The target is UL16-binding protein 1-like, from Muroidea.

Target sequence: MAKAAATWGNLSLIQRLFLLLNCLECLLPTDAASLCYSFTVGKSESGPWRYNVQGQLNKETFLSYDSNNNCHAYGVLGNKLNATKICEKQVDTLKDGVDLFKQQVVKMKEENKTIRDPLILQAMMCCWHGVDGKFNGSWDFDLNGHKMFHVDSITGQWTEVNPGWMKEMWEKNMDVAAFLKMTSNGDCRSWLEEIKSHWEEKLESTASPTVAPDVEKEPSSMAIKPNISALLMILPYSILLWF

Starting binder: MLEKLLEKLEEFAKFIEEEAKKGKVSKSFEEFALMLMEAAKDEGVSPKFVKKFAKRLVRYIMERDGLEENEYLKEVEKFLDSEELEKEIEKYEK

Modelled complex:
């Protein structure tokens, strides 16, 4: 839906403030609104399972979790966000995803003997807020570099990108369906909210040029709490999105 | 698909939030958690997976609302990690 549109040069003060409020939403969420996790799970015929999960904010990798159960921070962004600590909180969920995807790869190989070793499955989860502020989530799956299918986590719709990848086997597995929906709409949303709280410390070209005031570190730990009314409004909304 | 399980998860979340406000600890969450595991089984979802999700949901509620020290929610989280629940889940696994 389009808001009242006007040109900048001939606007009243109120119209300019209205446009600035809309621009503030665009500035705040645009570059940091897309959080993605890329799961890579593979096995050679005689070797152990290998896996890697990479977390990306606006397509920039800032953390990873690997087969050795190690969390790594990447780049200036990973350092700024304290990504090792973020990753450590996420490991249980990321490992569940890895284990589930291992099971699916095994089932695919059992059902279709023409699938060649080595098998490398890639699953990418993304969550973001659109320009209308609405939350979205999706999954994309690849096997050996070939696109398989796309899943819209909001609608639950599976779309075959290329035929022959056994979409129905995946779609009818209730553990898979539950994991994809709950993780994208619950966990990823929660993680995006948490990352947004650290947003002001990030140095980026599109963000407000706020010089390090002590904003993210509360001037008084008890003096800057959200009021209870704001918490109550957030609480019901967030829980509903988890379902 | 998943509708019964998701409805039960929502009911569970609402129930523990209301009980946490009372400031008293009861064990009523135990029966609700078992009903949640039964709903998972009925929908074909592994109860162990749903248990882990419920635990993350409880932790999320605690952290979002600053309730990490709430005794009721701590007991819910402890029960979701307990061997007692694990044994009950194994009865659902054939």
């Amino acid at each position: 839906m389009a808001k009242a549109a006007a040109t900048w040069g001939n606007l009243s003060l109120i119209q300019r403030l209205f446009l600035l409020l809309n621009c503030l939403e665009c500035l705040l969420p645009t570059d940091a609104a897309s959080l993605c996790y890329s799961f890579t799970v593979g096995k050679s015929e005689s070797g152990p399972w290998r896996y890697n999960v990479q977390g990306q904010l606006n397509k920039e990798t800032f953390l990873s979790y690997d087969s050795n159960n190690n969390c790594h921070a990447y780049g200036v962004l990973g350092n700024k966000l304290n990504a090792t600590k973020i990753c450590e909180k996420q490991v249980d969920t990321l490992k569940d995803g890895v284990d589930l995807f291992k099971q699916q790869v095994v089932k695919m190989k059992e059902e279709n003997k023409t699938i060649r070793d080595p098998l490398i499955l890639q699953a990418m989860m993304c969550c973001w807020h659109g320009v209308d502020g609405k939350f979205n989530g999706s999954w994309d799956f690849d096997l050996n570099g070939h696109k398989m299918f796309h899943v819209d986590s909001i609608t639950g719709q599976w779309t075959e990108v290329n035929p022959g990848w056994m979409k129905e086997m995946w779609e009818k597995n209730m553990d898979v369906a539950a994991f994809l929906k709950m993780t994208s709409n619950g966990d990823c949303r929660s993680w995006l909210e948490e990352i947004k709280s650290h947003w002001e410390e990030k140095l980026e070209s599109t963000a407000s040029p706020t010089v390090a005031p002590d904003v993210e570190k509360e001037p008084s730990s008890m003096a800057i709490k959200p009021n209870i009314s704001a918490l109550l409004m957030i609480l019901p909304y967030s829980i509903l999105l988890w379902f | 698909m998943l509708e019964k399980l998701l409805e039960k998860l929502e009911e569970f979340a609402k129930f523990i939030e209301e009980e946490a406000k009372k400031g008293k600890v009861s064990k009523s969450f135990e029966e609700f958690a078992l009903m949640l595991m039964e709903a998972a089984k009925d929908e074909g979802v592994s109860p162990k997976f749903v248990k882990k999700f419920a635990k993350r949901l409880v932790r999320y509620i605690m952290e979002r609302d600053g309730l990490e020290e709430n005794e009721y929610l701590k007991e819910v989280e402890k029960f979701l990690d307990s061997e007692e629940l694990e044994k009950e889940i194994e009865k659902y696994e054939k």

All structures and binding effects described here are computed predictions, not measurements.

Problem: In which direction does changing the binder's Val45 to Thr and Arg64 to Tyr push binding?

Solution: Sharply downward, by prediction. Val45, in a loop, packs against target Met174 and Ala178, while Arg64, in helix 3, only grazes target Ser238 and Ile239. The variant has no reliable placement on the target. Threonine's hydroxyl may suit that nonpolar patch poorly, but either change could be responsible.

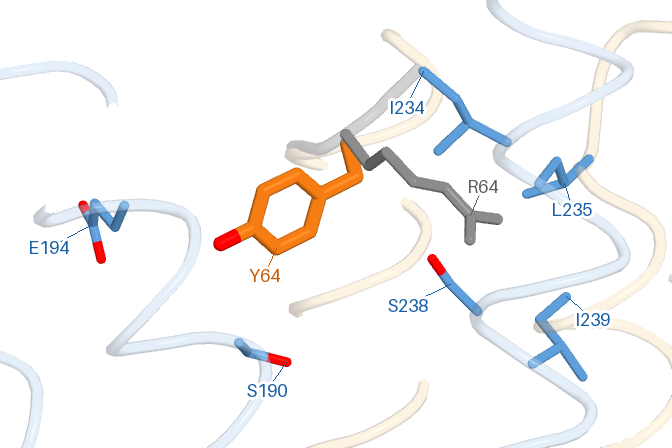
Arg64 to Tyr, overlaid on the earlier pose near target Glu194, Ser238 and Ile239, with the old side chain gray, the new one orange and target residues blue. These views use one predicted model apiece and draw its polar contacts as dashes; the discussion ignores those that don't recur across predictions.

Problem: Does changing Leu2 to Tyr impair binding?

Solution: Yes, predicted binding is severely impaired. The binder's Leu2, in the opening loop, rests on target Met174, Ala177 and Ala178. With tyrosine, no dependable pose emerges; its large, polar-tipped ring probably fits this patch badly.

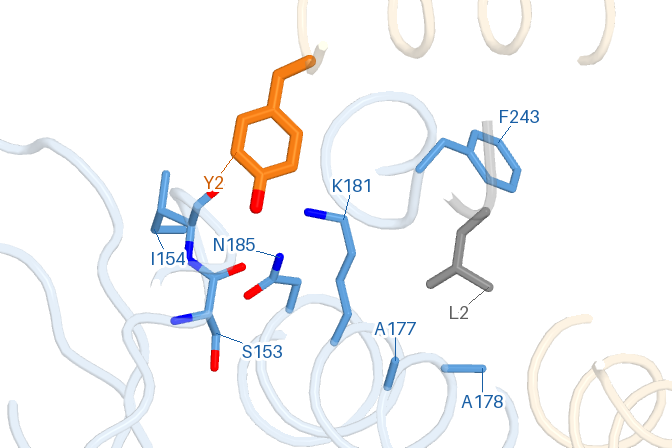
Leu2 to Tyr, overlaid on the earlier pose near target Ala177, Ala178 and Lys181.

Problem: Please excuse the basic question, but what does changing Leu9 to His and Asp65 to Arg do to affinity?

Solution: It greatly reduces predicted affinity. Leu9, in helix 1, lies against target Met182 and Phe243, whereas Asp65, in helix 3, has no lasting contact. The variant's pose is uncertain. Losing leucine's nonpolar fit is a plausible cause, though untested alone.

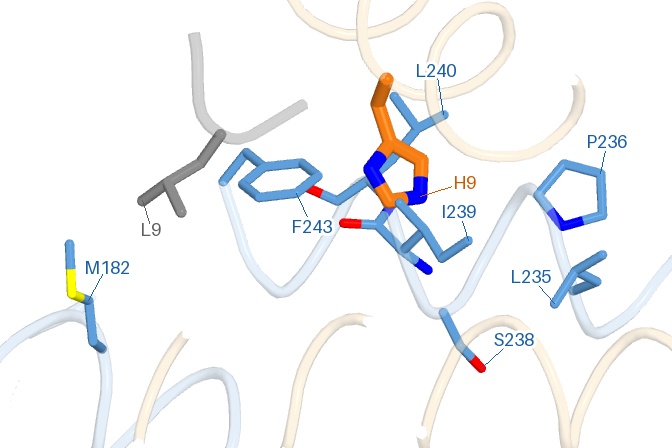
Leu9 to His, overlaid on the earlier pose near target Met182 and Phe243.

Problem: With Phe53 to Val and Tyr60 to Asn, does the binder become less sticky?

Solution: Yes, far less sticky in the model. In helix 3, Phe53 packs against target Met182 and Trp242, while Tyr60 touches target Ser190 and Trp242 and hydrogen-bonds to Glu193. No convincing pose remains, perhaps because the smaller replacements cannot cover the surface these rings did.

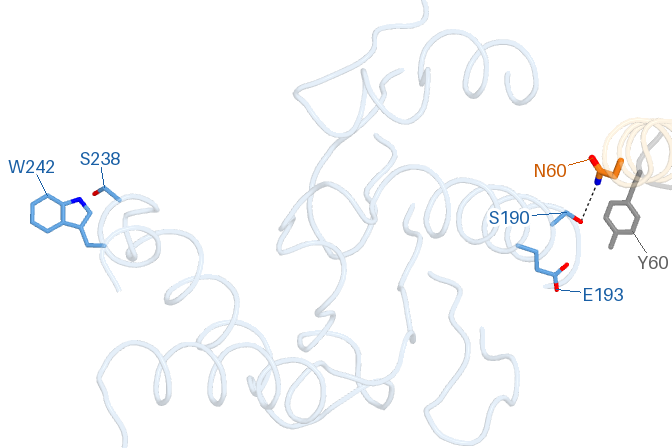
Tyr60 to Asn, near target Ser190, Glu193 and Trp242.

Problem: Which way does changing Leu9 to Met and Phe49 to Tyr push binding?

Solution: Steeply downward, as computed. Leu9 touches target Met182 and Phe243, while Phe49, in helix 3, has no steady partner. The variant cannot be placed reliably. Methionine preserves nonpolar character, so either leucine's shape matters or the hydroxyl added at 49 may be unwelcome.

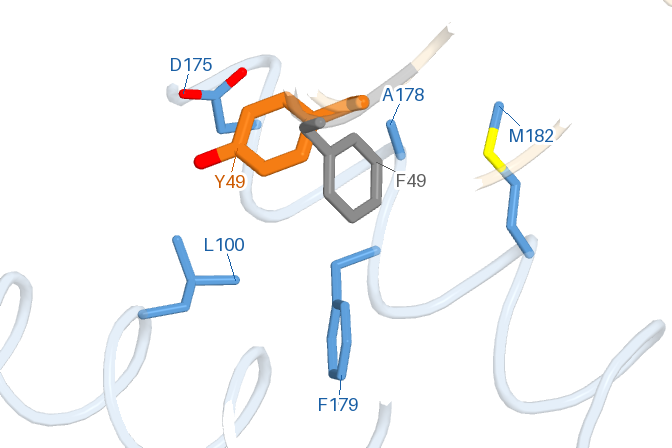
Phe49 to Tyr, overlaid on the earlier pose near target Asp175, Phe179 and Met182.

Problem: Does changing Leu57 to Phe impair binding?

Solution: No, predicted binding stays about the same. This helix 3 position trades packing against target Trp242 and Phe243 for Ile239, and binder Lys52 stops packing against target Asp96. One nonpolar contact seems to stand in for another. The starting binder remains the best design so far.

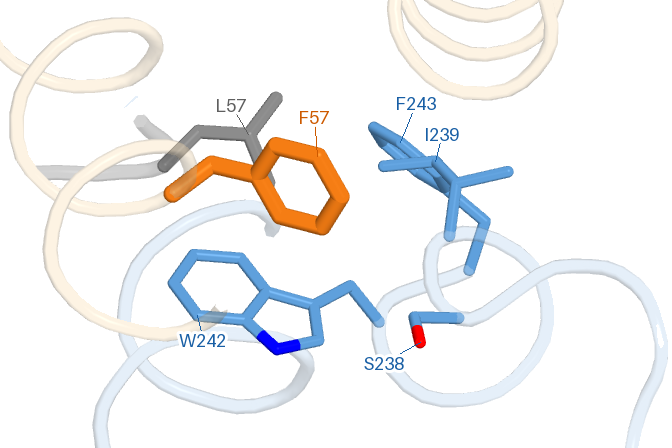
Leu57 to Phe, near target Ile239, Trp242 and Phe243.

Problem: What does changing Phe49 to Leu and Leu57 to Val do to affinity?

Solution: It raises predicted affinity, and both changes are kept. Unlike the phenylalanine, Leu49 settles against target Asp175, Phe179 and Met182, while Val57 gives up its predecessor's contacts. The binder shifts: Phe53 reaches target Gly186, and Leu6, Leu9 and Glu10 leave target Phe243. Leucine may nestle better than a rigid ring, though the changes are not separated here.

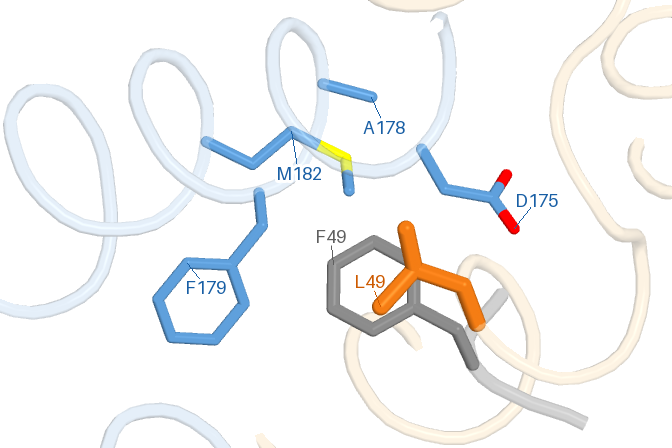
Phe49 to Leu, near target Asp175, Phe179 and Met182.

Problem: With Arg56 to Lys, does the binder become less sticky?

Solution: Yes, it is predicted to be less sticky than the best design so far. Arg56, in helix 3, hydrogen-bonds to target Thr93 and forms salt bridges with Asp96 and Asp187. Lysine keeps the hydrogen bond and the Asp187 bridge, but loses Asp96 and the packing on Thr93. The pose shifts, drawing binder Leu49 off target Met182. Arginine's broader charged group probably serves this site better.

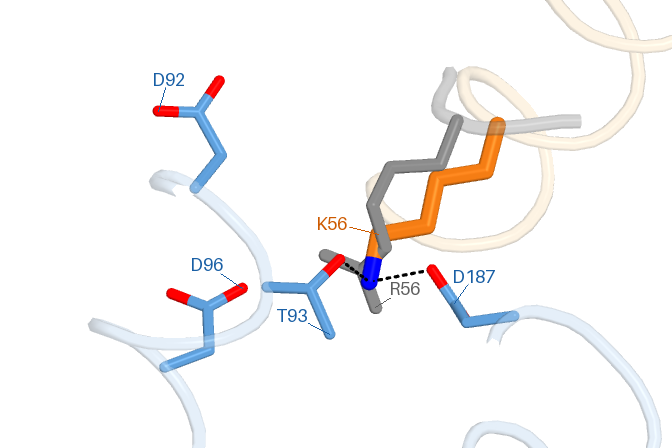
Arg56 to Lys, near target Thr93, Asp96 and Asp187.

Problem: In which direction does changing Glu10 to Arg and Asp65 to Gly push binding?

Solution: Upward, by prediction, so both are carried forward. Neither position 10, in helix 1, nor position 65 holds a steady target contact before or after. The pose shifts, and binder Arg64 gains a salt bridge with target Glu193. Removing negative charge may help against this acidic face of the target.

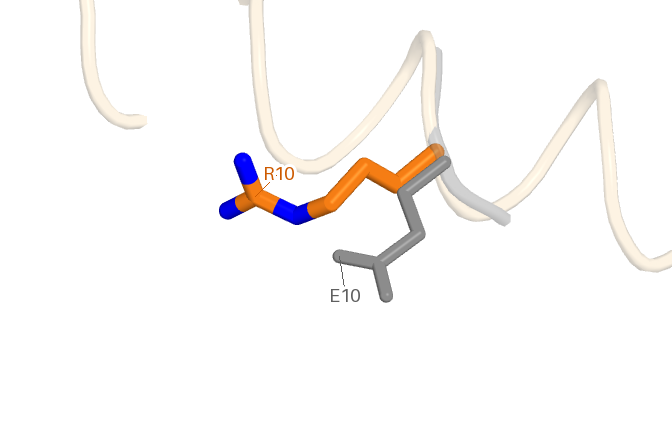
Glu10 to Arg, with no target residue close enough to draw.

Problem: Does changing Glu17 to Gln impair binding?

Solution: No, it improves predicted binding and is kept. This helix 1 position has no stable target contact either way. Elsewhere, binder Phe53 gains packing on target Asp187, Tyr60 on target Trp191, and Glu63 forms a salt bridge with target Lys89, while Arg56 loses its bridge to target Asp96. Another negative charge is gone, but any effect appears indirect.

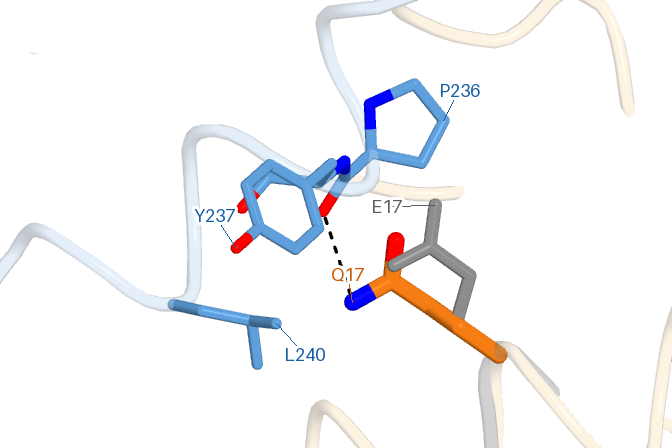
Glu17 to Gln, with the old binder overlaid on the new pose, near target Pro236, Tyr237 and Leu240.

Problem: Forgive a basic question, but what does changing Lys14 to Phe and Val45 to Tyr do to affinity?

Solution: It reduces modelled affinity heavily. Phe14, in helix 1, finds target Tyr237 and Leu240 where lysine had no partner, and Tyr45 retains valine's contacts. However, the binder moves: Leu2 leaves target Met174 and Ala177, and Ser46 loses a hydrogen bond to target Asp175. The added bulk may dislodge these anchors.

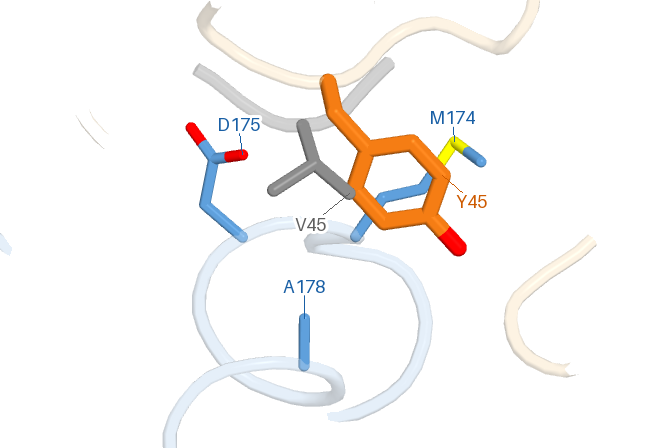
Val45 to Tyr, near target Met174, Asp175 and Ala178.

Problem: With Arg10 to Glu and Gly65 to Tyr, does the binder become less sticky?

Solution: Yes, much less, according to the prediction. Previously without partners, these positions now just brush target Trp242 and Pro236, respectively. In the shifted pose, binder Arg56 regains its bridge to target Asp96, but Phe53 leaves target Asp187 and Glu63 loses target Lys89. Either the restored charge or the new ring could be the cause.

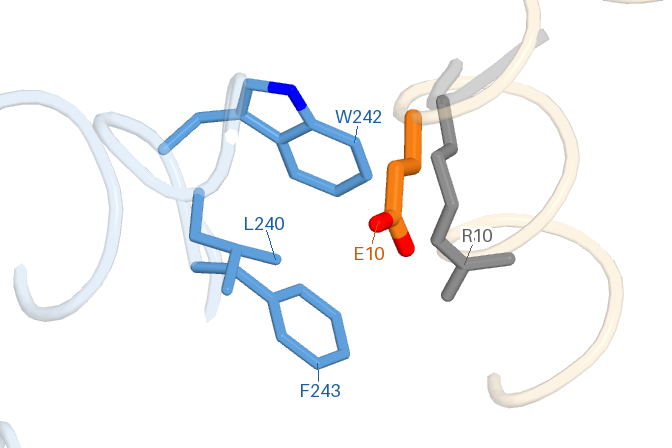
Arg10 to Glu, near target Leu240, Trp242 and Phe243.

Problem: Which way does changing Leu49 to Phe and Arg64 to Ile push binding?

Solution: Far downward, in the model. Phe49 keeps target Asp175 and Phe179 but loses Met182. Arg64, which by now packs on target Glu193 and forms a salt bridge with Glu194, gives way to an isoleucine touching target Leu235 and Trp242. The binder shifts, also losing target Trp191 and Lys89. Isoleucine cannot pair with an acid, though both changes may contribute.

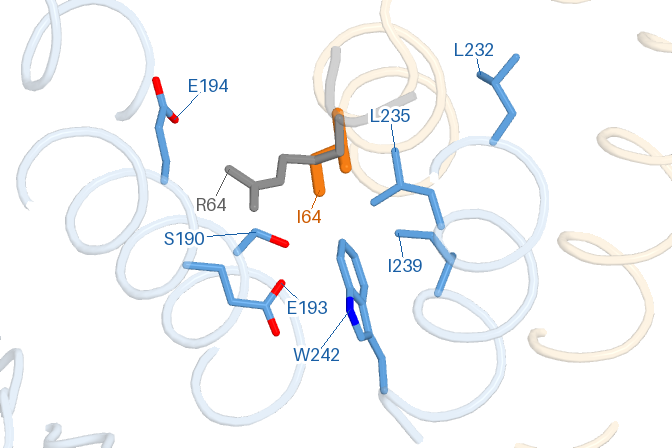
Arg64 to Ile, near target Glu193, Glu194, Leu235 and Trp242.

Problem: Does changing Arg56 to Ala impair binding?

Solution: Yes, predicted binding suffers badly. Alanine can supply neither the hydrogen bond to target Thr93 nor the salt bridge to Asp187, and no trustworthy pose is found. Together with the milder loss for lysine, this suggests that both charge and arginine's shape matter.

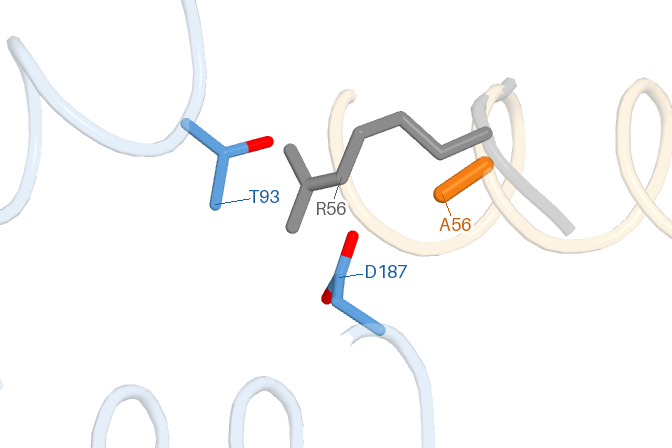
Arg56 to Ala, overlaid on the earlier pose near target Thr93 and Asp187.

Problem: What does changing Arg10 to Glu and Glu63 to Arg do to affinity?

Solution: It lowers computed affinity greatly. Glu10 touches target Leu241 where arginine had no partner, and position 63, in helix 3, swaps its salt bridge with target Lys89 for one with Glu194. As the pose shifts, binder Tyr60 loses target Asp187 and Phe53 loses target Gly186. Both rounds restoring Glu10 fare poorly, but neither isolates it.

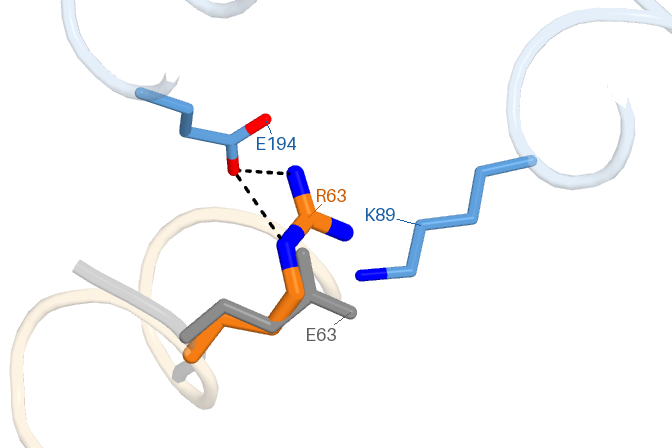
Glu63 to Arg, near target Lys89 and Glu194.

The best design overall carries Glu10 to Arg, Glu17 to Gln, Phe49 to Leu, Leu57 to Val and Asp65 to Gly. It is predicted to bind far better than the starting binder, with a confidently modelled interface.

Final binder: MLEKLLEKLREFAKFIQEEAKKGKVSKSFEEFALMLMEAAKDEGVSPKLVKKFAKRVVRYIMERGGLEENEYLKEVEKFLDSEELEKEIEKYEK

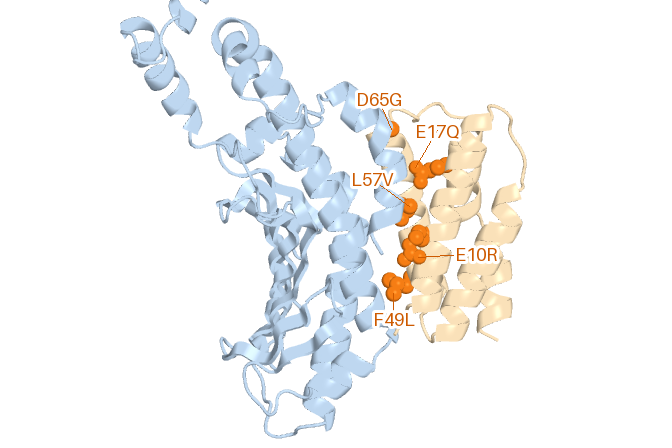
The final complex, with the target pale blue, the binder pale orange and side chains differing from the start as orange spheres.

Against this target, the predictions favor compact nonpolar side chains on the helical surface from Met174 to Met182: binder Leu2, Val45 and Leu49, with Ser46 hydrogen-bonding to target Asp175. Further along, they favor aromatic rings, with binder Phe53 over target Met182, Gly186 and Asp187, and Tyr60 against target Asp187, Ser190 and Trp191.

Beside these, they favor matched charges. Binder Arg56 has the clearest support, engaging target Thr93 and Asp187, while Lys52 pairs with target Asp96, Glu63 with target Lys89, and Arg64 with target Glu194.

The predictions discourage tyrosine at binder position 2, shortening Arg56, and an acid at 17. On weaker evidence from paired changes, they also discourage an acid at 10, rings at 49, smaller residues at 53 and 60, and replacing Leu9, Val45, Glu63 or Arg64.